# Tuning a minibinder for a PEP-utilizing kinase

The target is a PEP-utilizing kinase from Clostridioides difficile.

Target sequence: MLTGIGTSTGVVTAPACVLNSPADFESFQPGSVLVAVTTTPAWTPLFSSASAIVTDIGGPLSHSSIVAREYGIPAVMATHIATRTIKSGQMITVDGLAGTVTFDE

Starting binder: SVLAELERRFLERYDSILNEFLEKVKNASDKEYEKLSKKYNKILNKLEEKYHRLVEKEKRRQRRRRNQ

Here is the predicted structure of the unmutated complex.
């Protein structure tokens, strides 16, 4: 289980997609949980197809948190190690109220 | 505009700090990565808080001038 700051409420269970840069956007599967170090405005096109957002770095005023709330999808920020712990394709549960990411084994 | 310049300066500084983090973690162990991630998260959150305070102040100033 990973913990961070819950910045957009909701609970979703879906496959993770760990992306390291905007160059990787083509590999993002719609409906996946977007897992990244952080996001910037260049990442915005993915948010409409993401089921949730998880970051290593971020907070309540981060771009990803603001856009996640606008799109109504769960977000957990500041997990610090999510991109090193989660593998693409892994089923995870994101709880944006509790600020948790659990592995659905 | 003032708001656009605030955003440009914020993004430039944010990207600079993020790139510094990414360079430092290039060969980091998971333990070292987590330590640096926590450190840089604090730095970036403070930058974001300052930016949003400046934006809110400017929006209040613009509203007051419009209402005069």
């Amino acid at each position: 289980m990973l913990t961070g700051i819950g910045t957009s409420t909701g609970v979703v269970t879906a496959p993770a997609c760990v992306l390291n840069s905007p160059a990787d956007f083509e590999s993002f599967q719609p409906g996946s949980v977007l897992v990244a170090v952080t996001t910037t405005p260049a990442w915005t096109p993915l948010f409409s197809s993401a089921s949730a957002i998880v970051t290593d770095i971020g907070g309540p005023l981060s771009h990803s948190s603001i856009v996640a709330r606008e799109y109504g999808i769960p977000a957990v920020m500041a997990t610090h190690i999510a991109t090193r712990t989660i593998k693409s394709g892994q089923m995870i549960t994101v709880d944006g109220l509790a600020g948790t990411v659990t592995f659905d084994e | 505009s003032v708001l656009a310049e605030l955003e440009r300066r914020f993004l430039e500084r944010y990207d600079s700090i993020l790139n510094e983090f990414l360079e430092k973690v290039k060969n980091a162990s998971d333990k070292e990565y987590e330590k640096l991630s926590k450190k840089y998260n604090k730095i970036l959150n403070k930058l974001e808080e300052k930016y949003h305070r400046l934006v809110e102040k400017e929006k209040r100033r613009q509203r007051r001038r419009r209402n005069q």

Every structure and binding outcome here is a computed prediction, and none comes from an experiment.

## Along the target's 56–62 loop

How do E to I at position 48 and E to W at position 49 affect binding?

Prediction: They erode it. On the binder's second helix, E48 hydrogen-bonds to target S62 and rests against it. Isoleucine cannot make that bond and leans on target L61 instead, while position 49 only grazes the target before and after. Binder Y14 and H52 also lose hydrogen bonds, although N41 gains some. The starting binder remains the working design.

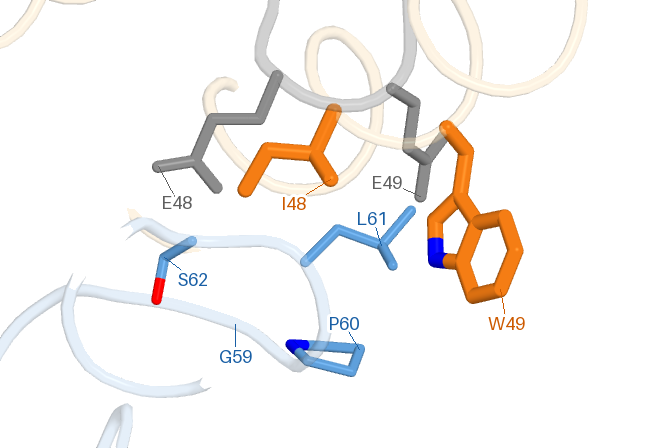
E to I at position 48 and E to W at 49 near target P60, L61 and S62, with old side chains gray, new ones orange and target residues blue. Only one of the repeated predictions is pictured each time, with dashes for its possible hydrogen bonds; the description keeps to bonds found in a majority of the models.

Do F to Y at position 21 and K to E at position 50 make a weaker binder?

Prediction: Yes, much weaker. F21, on the binder's first helix, sits against target I57, a natural hydrophobic pairing. Tyrosine gives that up and merely brushes target V37. Position 50 has no lasting contact either way, so the added hydroxyl is the likelier culprit.

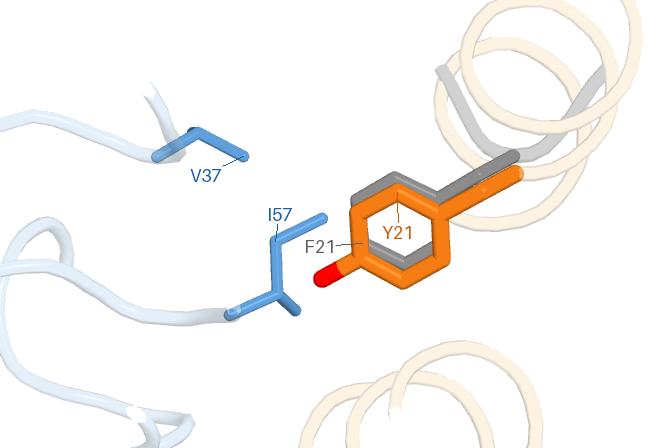
F to Y at position 21, beside target V37 and I57.

Does the mutant with A to Y at position 28 and E to S at position 48 bind less well than the working design?

Prediction: Yes, less well. In the binder's connecting loop, position 28 keeps its backbone hydrogen bond to target R84. Serine at 48, like isoleucine, leaves target S62 for L61, and binder H52 again loses its bond to the L61 backbone. The repetition suggests that contact with S62 matters.

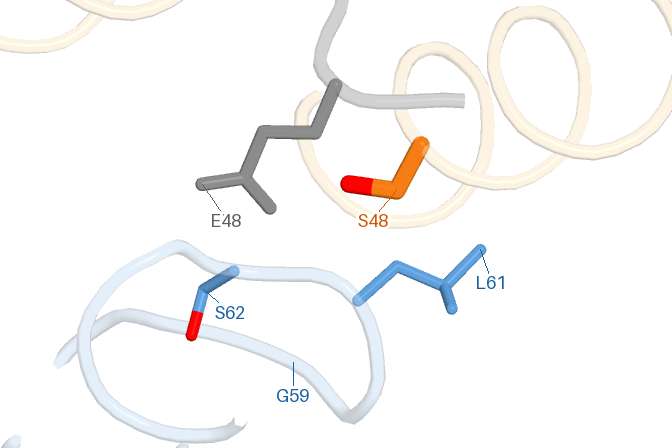
E to S at position 48, with target G59, L61 and S62.

## The binder's turn and the middle of the interface

Is the binder improved by V to L at position 25 and S to Q at position 29?

Prediction: It appears not; binding worsens. Binder V25, late in the first helix, and S29, in the loop, only skim target R84. Glutamine does likewise, and leucine makes no steady contact. Nearby, binder A28, Y33 and S37 each lose an interaction, hinting that larger side chains disturb the turn.

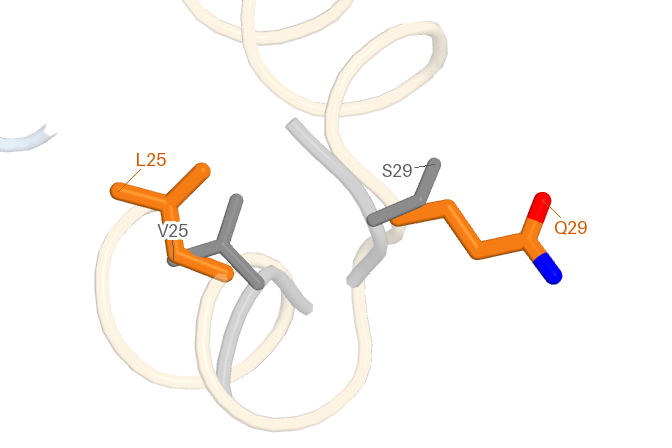
V to L at position 25 and S to Q at 29, with no target residue near enough to draw.

Would one expect weaker binding from N to S at position 41 and H to M at position 52?

Prediction: Yes, weaker binding is expected. Binder N41, on the second helix, nestles against target I57 and H80 and hydrogen-bonds to the backbone of G58. The shorter serine hardly reaches them. Methionine at 52 still touches target L61 but lacks histidine's bond to its backbone. Either loss could be responsible.

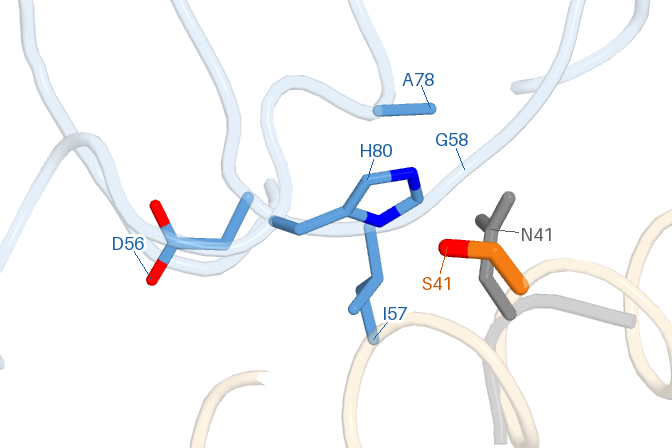
N to S at position 41, among target D56, I57, G58, A78 and H80.

What do L to A at position 18 and N to G at position 41 do to binding?

Prediction: They erode it badly. L18, on the binder's first helix, lies against target T38, which alanine scarcely reaches. Glycine at 41 has no side chain and retains none of asparagine's contacts. It also tends to destabilize helices, which may add to the damage.

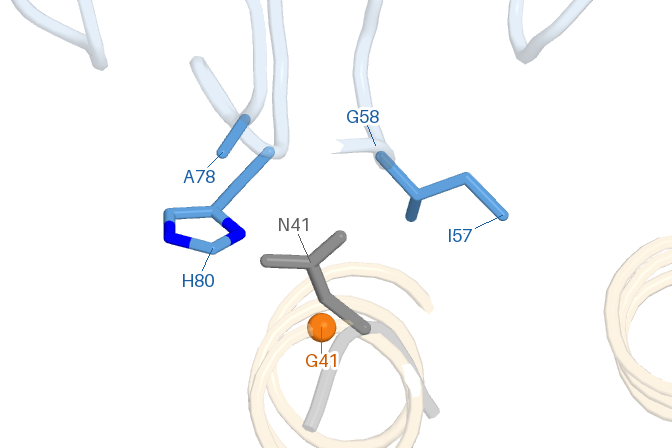
N to G at position 41, facing target I57, G58, A78 and H80.

## Around target H80 and R84

Is the binder weaker with V to Y at position 25 and S to L at position 29?

Prediction: Yes, far weaker. The original residues lie at the fringe, by target R84, and the mutant cannot be placed reliably on the target. Crowding near the turn would fit both mutants at these positions, but there are no contacts to confirm it.

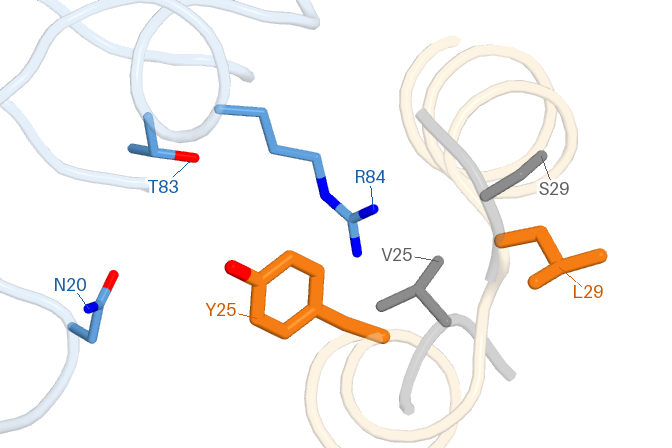
V to Y at position 25 and S to L at 29, near target N20, T83 and R84.

Does the mutant with K to A at position 38 and N to Q at position 41 bind less well than the working design?

Prediction: Yes, much less well. Alanine removes the long second-helix side chain that lies against target H80. Glutamine keeps asparagine's amide but adds a carbon, perhaps too much reach for the bond to target G58. With no dependable bound structure, this remains a guess.

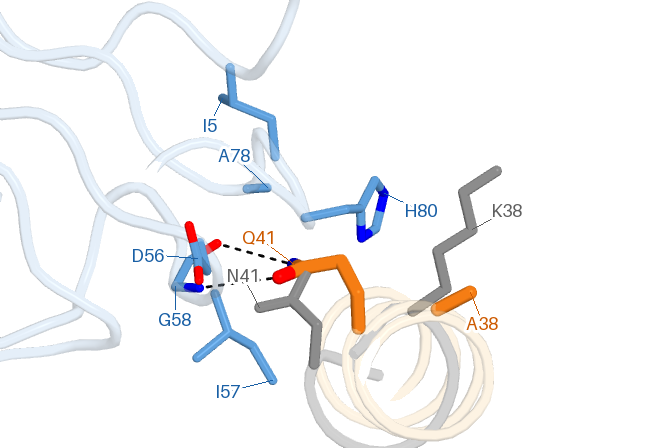
N to Q at position 41 and K to A at 38, around target D56, I57, G58 and H80.

Do Y to N at position 33 and E to L at position 48 improve the binder?

Prediction: It appears not; binding worsens sharply. Binder Y33, early in the second helix, rests on target D56 and R84 and hydrogen-bonds to D56. Asparagine offers much less surface, and leucine at 48 cannot bond to target S62. Both ends of the helix may lose their grip, though the mutant's placement is uncertain.

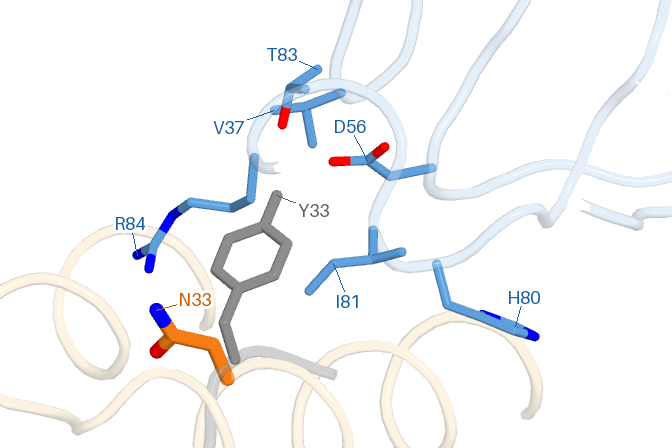
Y to N at position 33, overlaid on the working design's pose near target D56, H80 and R84.

Would one anticipate weaker binding from S to W at position 37 and E to D at position 48?

Prediction: No; one would anticipate better binding. Binder S37, on the second helix, touches target H80 and bonds to its backbone. Tryptophan spreads across target A78 and H80 and bonds to the backbone of D56, a site that seems to suit a broad ring with a hydrogen-bond donor. Aspartate at 48 stays against target S62 without the hydrogen bond.

Elsewhere, binder E7 and L11 gain contacts with target P41 and T40, respectively. Binder Y33 moves its hydrogen bond from target D56 to the H80 backbone, while binder A28 and D30 lose their links to target R84. Both changes enter the working design.

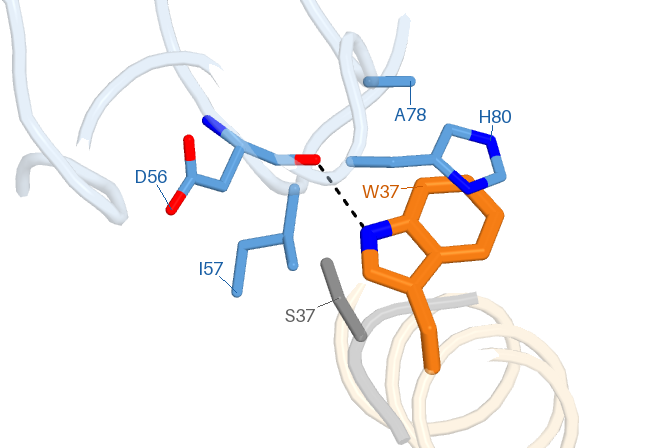
S to W at position 37, with target D56, I57, A78 and H80.

How do Y to Q at position 33 and W to Y at position 37 alter binding?

Prediction: They erode it severely. In the working design, these two rings together cover target A78, H80 and R84. Glutamine removes one ring, and tyrosine shrinks the other and relocates its donor. Lost coverage is a plausible cause, but no trustworthy pose emerges.

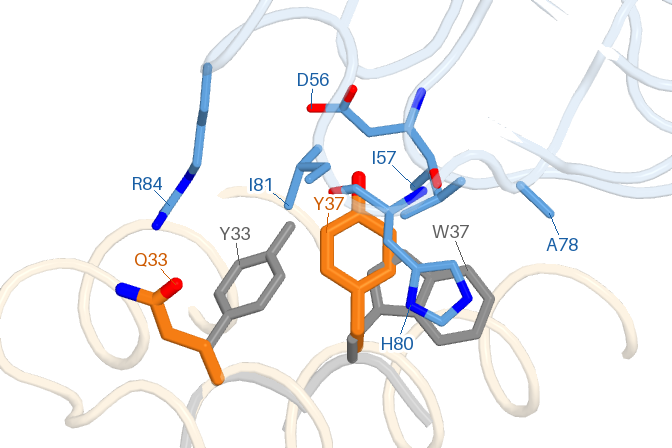
W to Y at position 37 and Y to Q at 33, overlaid on the working design's pose by target D56, A78, H80 and R84.

## Target 37–41 and the neighboring loops

Do F to R at position 10 and N to A at position 41 make a weaker binder?

Prediction: Yes, a much weaker one. On the binder's first helix, F10 grazes target P41, whereas arginine grazes target L61, S62 and H63. Alanine at 41 forfeits the bond to target G58. Binder Y14 and N45 also lose their bonds to target T38 and G59, so the disruption extends beyond the changed sites.

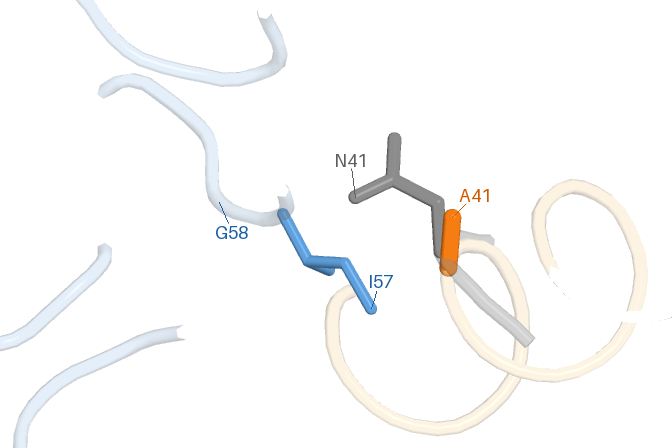
N to A at position 41, beside target I57 and G58.

Does the mutant with E to R at position 7 and E to D at position 34 bind less well than the working design?

Prediction: Yes, less well. Position 7, on the first helix, touches target P41 with either charge. On the second helix, the shorter aspartate keeps glutamate's hydrogen bond to target H80 but no longer lies snugly against it. That may explain the drop, though the charge reversal could contribute.

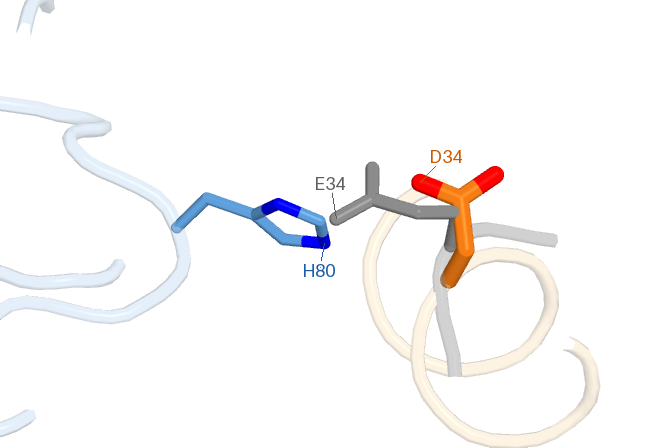
E to D at position 34, next to target H80.

Is the binder improved by Y to H at position 14 and H to Y at position 52?

Prediction: It appears so. On the first helix, histidine at 14 keeps tyrosine's contact with target T40 but lets go of T38, hydrogen bond included. Tyrosine at 52 covers target L61 and I66, as histidine does, and may suit that hydrophobic pair better. The benefit could also be indirect: binder F10 now settles onto target T40 and P41, and binder Y51 onto P41. Both changes join the working design.

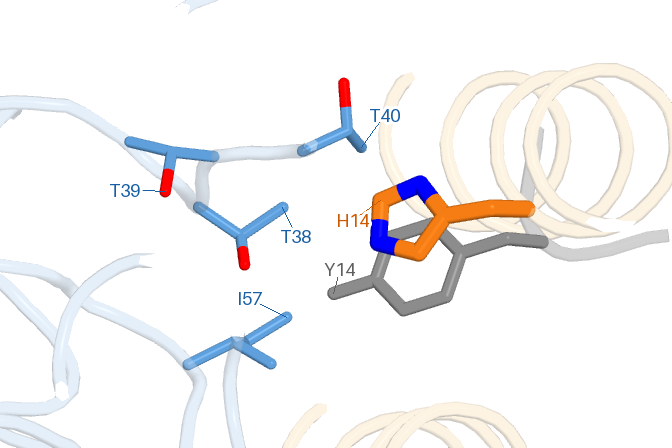
Y to H at position 14, with target T38, T39, T40 and I57.

Would one expect weaker binding from E to D at position 34 and N to L at position 41?

Prediction: Yes, far weaker binding is expected. Position 34 still bonds to target H80. Leucine fits against target I57 and G58 but cannot replace asparagine's hydrogen bond, and binder L22 and N45 loosen from target V37 and G58. Hydrophobic contact seems a poor substitute here, although the aspartate may share the blame.

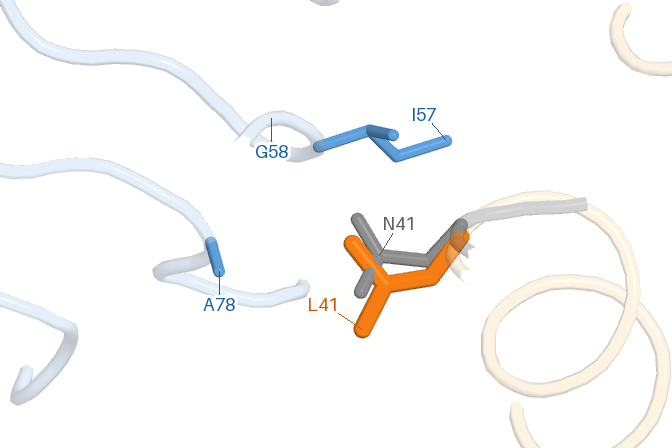
N to L at position 41, near target I57, G58 and A78.

What happens to binding with H to Y at position 14 and N to D at position 45?

Prediction: It falls steeply. Binder N45, on the second helix, rests on target G58 and bonds to the backbone of G59. Aspartate, charged and lacking an amide donor, holds neither. The pose shifts, with binder Y14 meeting target G59, L61 and S62 while the first helix leaves target T40 and P41. Earlier designs accommodate tyrosine at 14, so suspicion falls mainly on the aspartate.

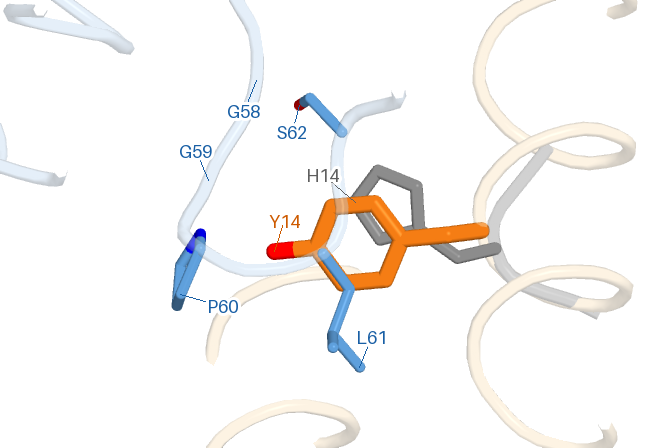
H to Y at position 14, with the previous binder overlaid on the new pose near target G59, L61 and S62.

## What this target wants

The best design carries S to W at position 37, E to D at 48, Y to H at 14 and H to Y at 52. It is predicted to bind far better than the start, with a confidently modelled interface.

Final binder: SVLAELERRFLERHDSILNEFLEKVKNASDKEYEKLWKKYNKILNKLDEKYYRLVEKEKRRQRRRRNQ

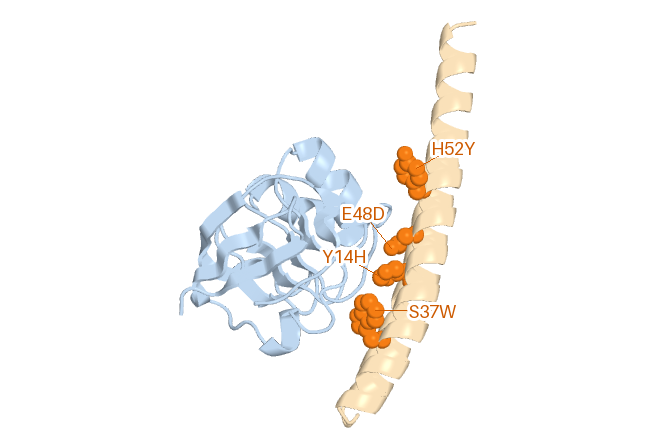
The final complex, with the target pale blue, the binder pale orange and side chains that differ from the start as orange spheres.

Because the changes come in pairs, individual preferences are inferences. At the center, the predictions favor asparagines at binder positions 41 and 45, bonding to the backbone of target G58 and G59. Every mutant that replaces either fares worse.

Around them, the predictions favor aromatic rings: binder Y33 and W37 over target H80, Y52 on target L61 and I66, F21 on target I57, and F10 and Y51 on target P41. Binder L11, H14 and L18 cover target T40 and T38. Glutamate at 34 suits target H80, and an acidic residue at 48 keeps contact with target S62.

The predictions argue against shrinking the side chains at 18, 33 or 37, adding a hydroxyl at 21, adding bulk at 25 and 29, or trading the central hydrogen bonds for hydrophobic contact.